# Antibody contacts on an XRE family regulator

The target is an XRE family transcriptional regulator from Parafrankia sp. EUN1f. An antibody Fv is modelled against a site formed by a helical surface and the adjoining loop. All structures and binding effects here are computed, and only experiments could confirm them.

Target sequence: MMAVMASTTVRVDGTEIRRRRIWLRYPQREMAAKIGMDQGYLSRLECGRRDRVSVQMLARIEAHLGRLDEPASTPRPSIPVESS

Starting Fv: VH: QVQLQQSDAELVKPGASVKISCKASGYTFTRYIMHWAKQKPEQGLEWIGYIDPKKGSTKYNEKFKGKATLTADKSSSTAYMQLNSLTSEDSAVYFCKRGHLDHWGQGTTLTVSS VL: DIQMTQSPASLSVSVGETVTITCRASENIFFGLAWYQQKQGKSPQLLVYATEELGDGVPSRFSGSGSGTQYSLKINSLQSEDFGSYYCQHFRNYPYTFGGGTRLEIK

Co-folded model of the target and the binder:
Amino acid sequence: MMAVMASTTVRVDGTEIRRRRIWLRYPQREMAAKIGMDQGYLSRLECGRRDRVSVQMLARIEAHLGRLDEPASTPRPSIPVESS
Amino acid sequence: QVQLQQSDAELVKPGASVKISCKASGYTFTRYIMHWAKQKPEQGLEWIGYIDPKKGSTKYNEKFKGKATLTADKSSSTAYMQLNSLTSEDSAVYFCKRGHLDHWGQGTTLTVSS
Amino acid sequence: DIQMTQSPASLSVSVGETVTITCRASENIFFGLAWYQQKQGKSPQLLVYATEELGDGVPSRFSGSGSGTQYSLKINSLQSEDFGSYYCQHFRNYPYTFGGGTRLEIK
């Protein structure tokens, strides 16, 4: 069991997480539940008040949103805030 | 409805090059990454790489660097894969695939025969 | 590269039975796994992504599960249209390798 490494964290771009989640029409509460994150923490990530997640949590986010170091490949816009 | 229409089967000689096309319709071409995969008869699938058709940026499986070149033409909503220096090991069915979500092209059979 | 070991390679079962297909990754893939169905002479089609999320229009008799390095696809109450080949694929790191496949034959 590799429990001792659960606290390794990485910086993430919370703005990109928010953009992809909204693009997928994924309610914040539902996504938080699916990835096993406190919704308040996801909210703070998305607004920039927090910027770190565990390596394991990043992998769960990316299983749903795609790798954050790849271009977005999501099907539907749901927010008019995109500029390019 | 979403459709990915690939070019017809190819029969080519060793050492040649081929360019397989994948024409997209029924959705906004530039909003989805296009993946490519190889399937040999009676063997499994191999991931070749992807192209972002909006930016033209690519990512390749190292196994296929130098073998495959991925491009996209936004004006025709068509993705392309060029395969170079063909050998019998390149004989396979090749698929294009839209992102994670669902849609594969019908496949293009490539036969490399001397 | 992450190796995906899929088992069984083939399986012969009757309509109405329950089938489980497994994929083992050579390292933790953190739920980044999809399952595809490929009928003879056809393209693969998505069944499951993110370990347990069903693709659009996929019957609920299909379910995915797993974590870490061990993942499974379960087919409850097998139907005649379910025969064909099944593949897993991971999306953890490049290259996005596939499992070797499982051929499901209906008795």

Numbering is sequential along each chain rather than by an antibody scheme. Antibody residues are labelled heavy or light, and unlabelled residues belong to the target. Initially, the light chain meets K34, the helical stretch around A63, and loop residues R67 and E70, while the heavy chain lies along E70 to P75.

## The target loop and flanking helices

In trial 1, heavy R31S/Y32P/L101E with light F91Y is predicted to boost binding and becomes the working design. Heavy E101 retains the leucine's contact with P75 and adds a salt bridge to R76, while heavy position 32 moves from T74 to P75. Light Y91, with its added hydroxyl, hydrogen-bonds to the A63 backbone. Either polar contact may contribute, but the mutations are not tested separately.

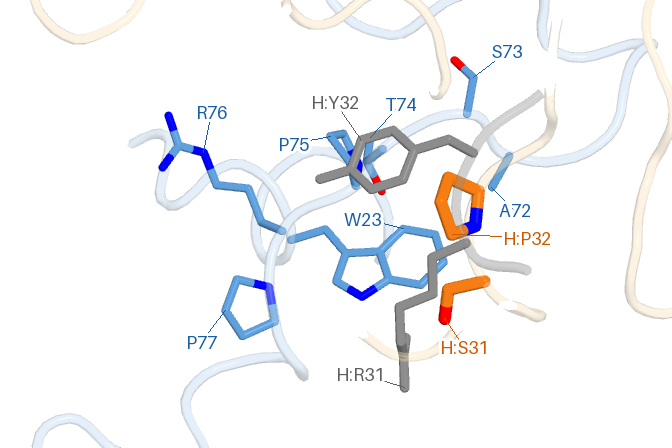
Heavy Y32P/R31S near target A72 to P75, with old side chains gray, new ones orange and target residues blue. In every panel, a dashed line is a polar contact in that particular model; the text goes by what most predictions agree on, which may be fewer bonds.

Trial 2 combines heavy D52G with light F31S/N93I, and the predicted effect is strongly negative. No reliable binding mode emerges. The replaced side chains met P71, R60 and R67, respectively, so the mutations may remove support across the site.

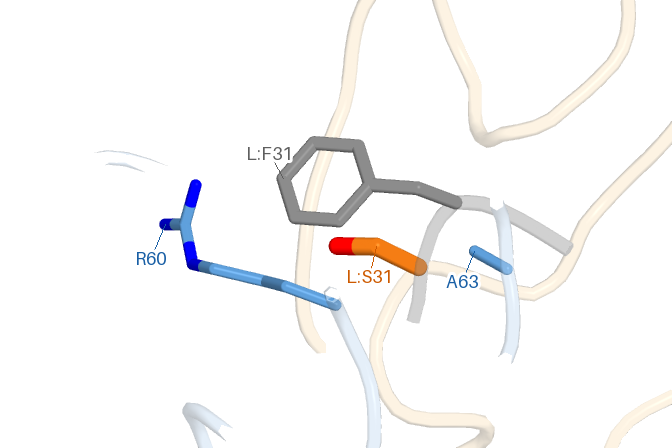
Light F31S beside target R60 and A63.

Light R92E/Y94N, in trial 3, is predicted to diminish binding greatly, leaving the Fv's placement uncertain. Light R92 held a positive charge near R67, which glutamate might be expected to suit better. However, light Y94 lay against R67 and hydrogen-bonded to E70, a dual role that the shorter asparagine probably cannot fill.

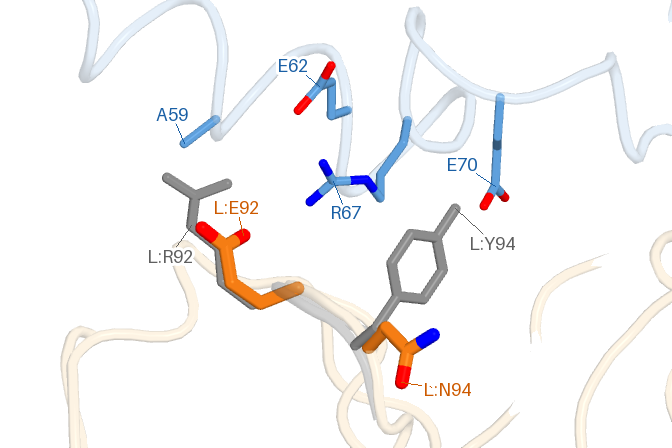
Light R92E/Y94N laid onto the earlier pose, near target R67 and E70.

For trial 4, heavy P32Y/E101L with light T51A/E53I, the predicted effect is negative. The Fv sits differently, with heavy L101 against A63 and light I53 against R60. The former glutamates made salt bridges to R76 and K34, and their loss may underlie the rearrangement.

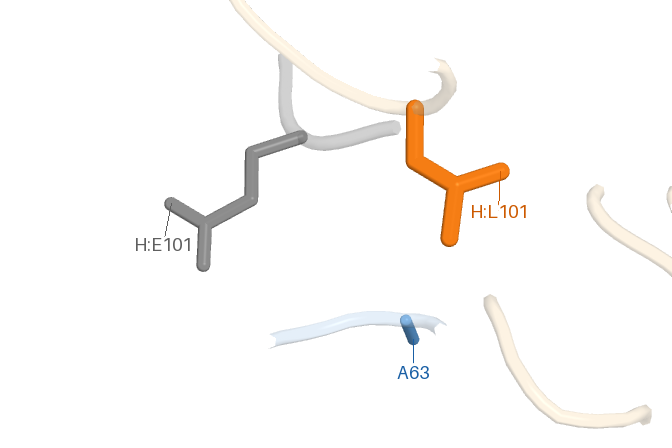
Heavy E101L near target A63, with the old binder laid onto the new pose.

Trial 5 introduces light Y49D/Y91F/R92K/Y94D, which is predicted to diminish binding sharply. The complex is too uncertain to interpret, but phenylalanine lacks the hydroxyl to bond with A63, and light D94 would bring negative charge toward E70.

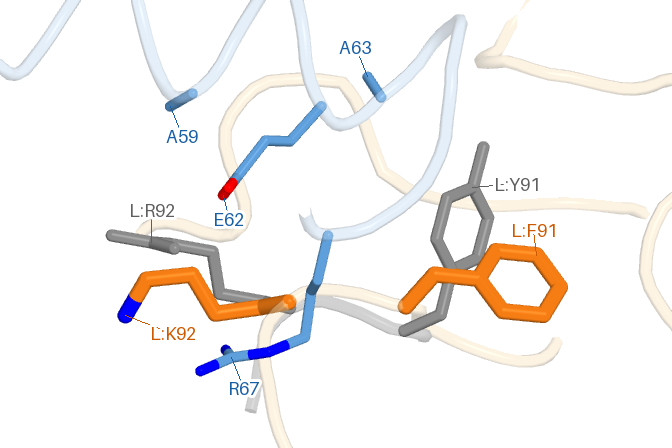
Light Y91F/R92K laid onto the earlier pose, near target A63 and R67.

Heavy Y50I with light E53D has a negative predicted effect in trial 6, and no dependable structure results. Isoleucine removes the ring that covered E70 and P71. Aspartate preserves the charge facing K34 but may be too short to pair as well.

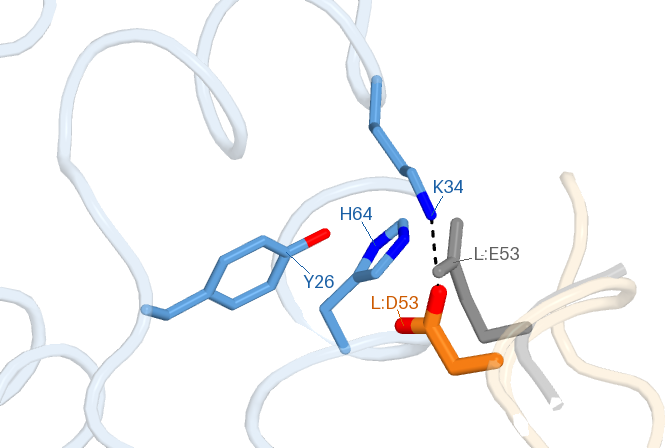
Light E53D among target Y26, K34 and H64.

## The P71 backbone and the interface rim

In trial 7, heavy I33A with light F31P/N93Q is predicted to boost binding greatly, and these mutations are carried forward. The Fv shifts, heavy A33 forms a main-chain hydrogen bond with P71, and heavy H35 gains a hydrogen bond to E70. The smaller alanine plausibly lets the target loop approach more closely. Light P31 spans A59, R60 and A63, where phenylalanine rested on R60, although light Q93 gives up the asparagine's bond to R67.

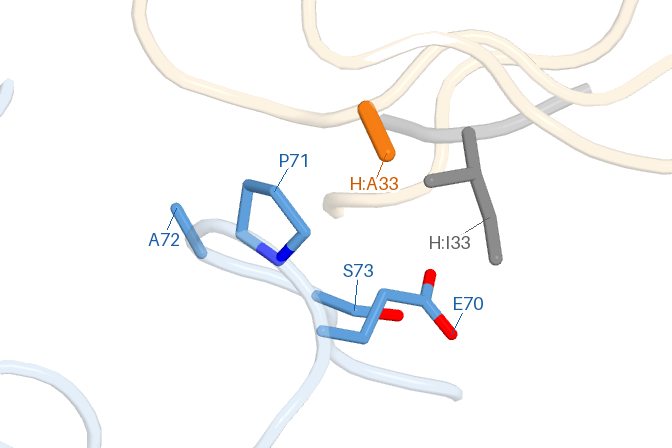
Heavy I33A alongside target E70 to S73.

The predicted effect of trial 8, heavy R98L with light Y49H/E53I/D56W, is strongly negative. Light I53 still touches K34 and H64 but cannot form the salt bridge, suggesting that proximity does not replace charge pairing. Light position 49 also loses a hydrogen bond to R76, and light position 56 leaves P77.

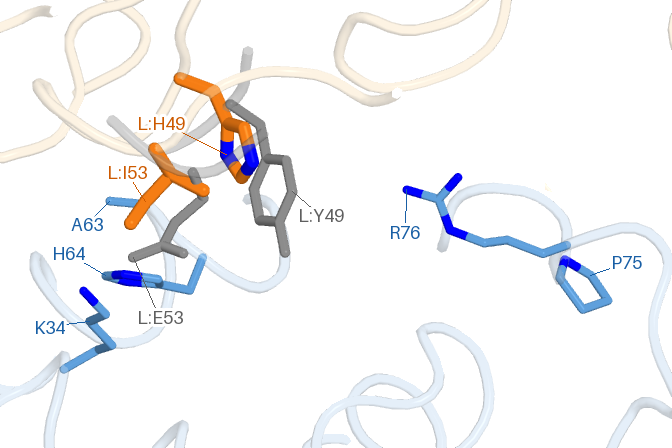
Light E53I/Y49H with target K34, H64 and R76.

Trial 9, heavy D52S/E101P with light Y96Q, is predicted to diminish binding. Heavy E101 had hydrogen-bonded to T74 through its backbone and also to S78, whereas proline, which has no backbone NH, only grazes S73. Light Q96 loses the tyrosine's bond to E70, and heavy S52 makes scant contact with P71.

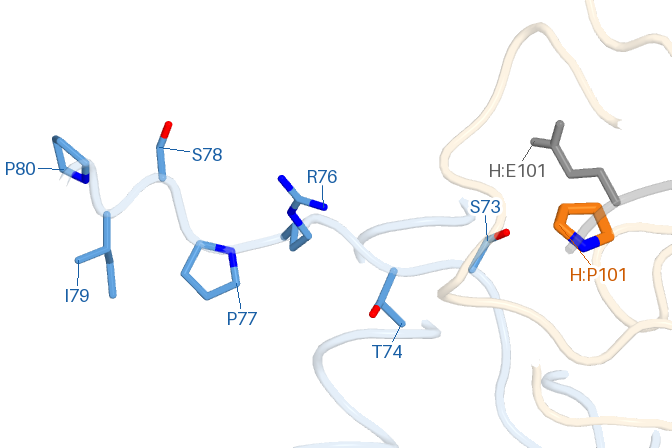
Heavy E101P near target S73, T74 and S78.

## The A63 helix and neighbouring surfaces

Heavy Y27V with light A50L gives a large negative predicted effect in trial 10, with no credible placement of the Fv. Heavy Y27 had no consistent target contact, while light A50 sat against A63 and H64. Leucine may crowd that helix, though a change in the heavy-chain loop's shape is also possible.

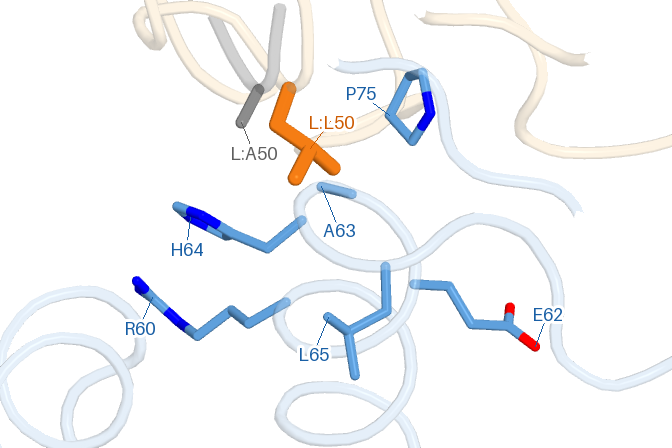
Light A50L laid onto the earlier pose, beside target A63 and H64.

In trial 11, heavy A33T with light P31Y/G55D/Y91F is predicted to diminish binding severely. The new contacts cannot be assigned. Larger side chains may disturb the close fits at P71 and along A59 to A63, and light F91 again lacks the bonding hydroxyl.

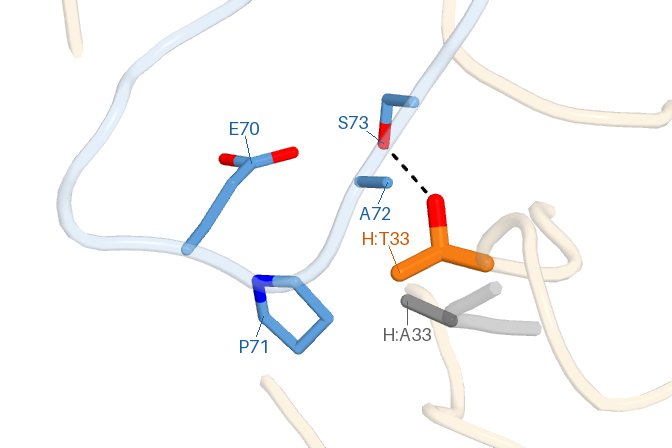
Heavy A33T beside target E70 to S73.

For light G32T/A50Q, in trial 12, the predicted effect is strongly negative and the binding mode unresolved. Both mutations enlarge small residues facing A63. Together with trial 10, this suggests little spare room there for either polar or nonpolar bulk.

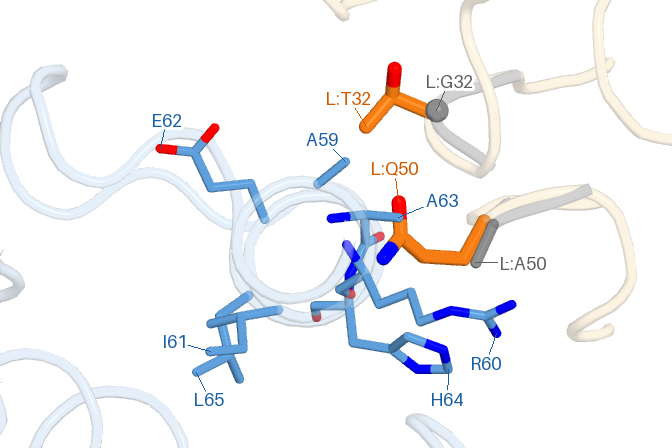
Light A50Q/G32T laid onto the earlier pose, along target A59 to L65.

Heavy S31R/D52T/H103P is predicted to diminish binding substantially in trial 13. Unlike the lightly engaged serine, heavy R31 presses against W23 and the similarly charged R19, which may repel it. The Fv shifts, losing the P71 contacts at heavy positions 50 and 52, the main-chain bond from heavy A33, and the bond between light Y94 and E70.

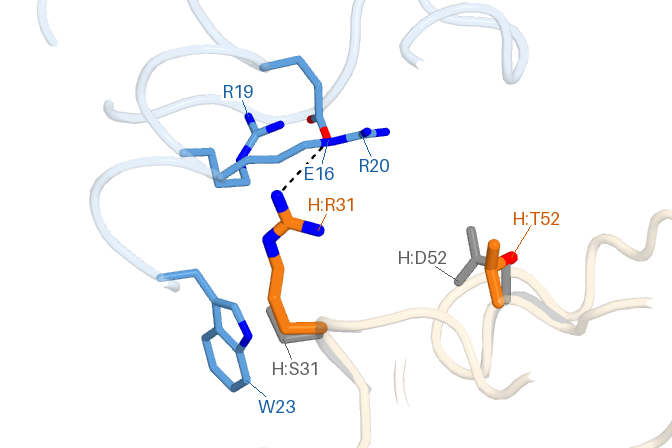
Heavy S31R/D52T near target R19 and W23, with the old binder laid onto the new pose.

Trial 14, heavy D102S with light P31K/Y49R/Y91K, has a roughly neutral predicted effect and is not retained. The lysines surrender most of the helix contact made by proline and tyrosine. New contacts may compensate: light R49 bonds to the H64 backbone instead of R76, heavy E101 bonds to S73, and light F30 meets Q56 and A59.

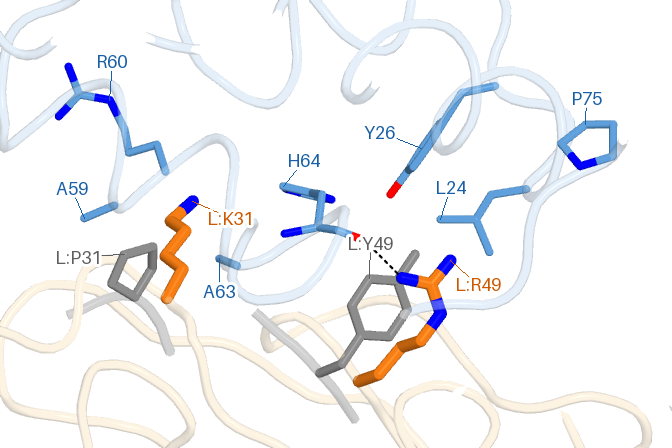
Light Y49R/P31K near target A59, R60, A63 and H64.

## The helix end and start of the loop

In trial 15, heavy A33S/E101L with light Y91L is predicted to diminish binding greatly. Heavy S33 loses the main-chain bond to P71, heavy L101 loses the bonds to T74 and S78, and light L91 parts from A63. Smallness at heavy position 33 therefore seems insufficient to hold the loop when other anchors change.

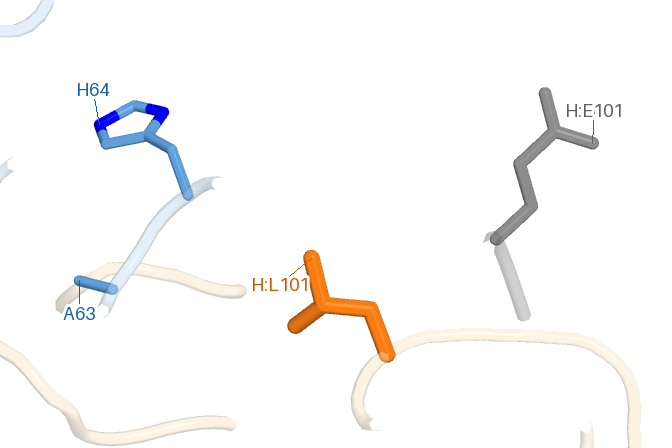
Heavy E101L near target A63 and H64, with the old binder laid onto the new pose.

Light E53R/Y94H has a strongly negative predicted effect in trial 16 and yields no trustworthy complex. Arginine would replace attraction to K34 with repulsion, and histidine may not reach E70 as tyrosine did.

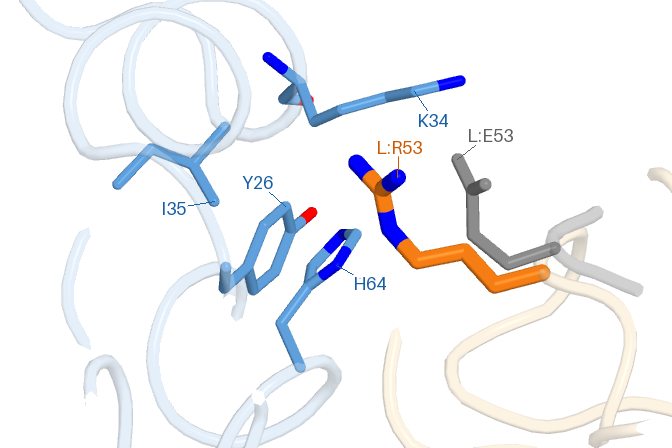
Light E53R laid onto the earlier pose, near target K34 and H64.

Trial 17 pairs heavy H100W with light R92L, and the predicted effect is positive, so both are kept. The histidine contacted W23 and T74, whereas in the shifted complex the larger tryptophan covers L24, H64, L65 and G66. Light L92 retains the backbone bond to R67 and extends its contact from A59 to E62 and A63. Greater burial of nonpolar surface is a plausible explanation at either position.

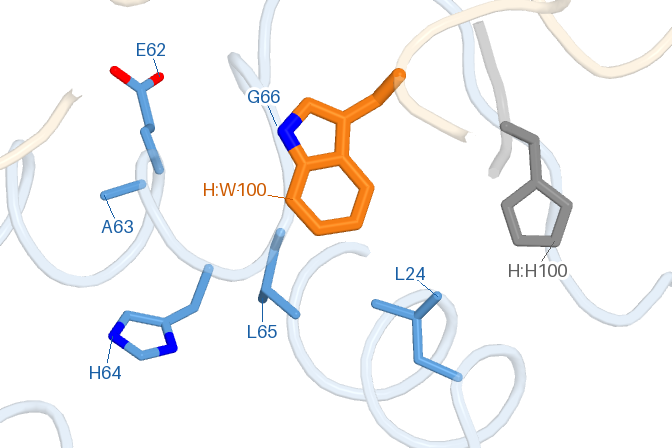
Heavy H100W near target L24 and H64 to G66, with the old binder laid onto the new pose.

## The whole interface

The design from trial 17 is the best overall, with far better predicted binding than the starting Fv. It carries heavy R31S/Y32P/I33A/H100W/L101E and light F31P/F91Y/R92L/N93Q.

Final Fv: VH: QVQLQQSDAELVKPGASVKISCKASGYTFTSPAMHWAKQKPEQGLEWIGYIDPKKGSTKYNEKFKGKATLTADKSSSTAYMQLNSLTSEDSAVYFCKRGWEDHWGQGTTLTVSS VL: DIQMTQSPASLSVSVGETVTITCRASENIFPGLAWYQQKQGKSPQLLVYATEELGDGVPSRFSGSGSGTQYSLKINSLQSEDFGSYYCQHYLQYPYTFGGGTRLEIK

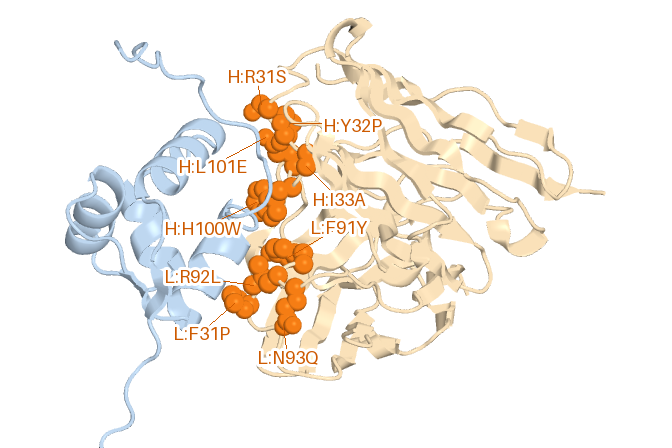
The final complex, with the target pale blue, the binder pale orange and side chains that differ from the start as orange spheres.

Because every trial combines mutations, preferences at single positions remain inferences. Along the target loop, the predictions favor alanine at heavy 33, bonded to the P71 backbone and flanked by heavy Y50 and D52. They also favor hydrogen-bond donors around E70, supplied by heavy H35 and light Y94 and Y96, and glutamate at heavy 101, whose polar partners vary with the pose.

On the helices, the predictions favor compact residues at light 31, 32 and 50, a broad aromatic ring at heavy 100, leucine at light 92, and glutamate at light 53 opposite K34. Tyrosine at light 91 suits the A63 backbone, although trial 14 suggests that it and light P31 can be replaced when other contacts compensate. The predictions disfavor added bulk at light 50, positive charge facing K34 or R19, and removal of the tyrosines surrounding E70.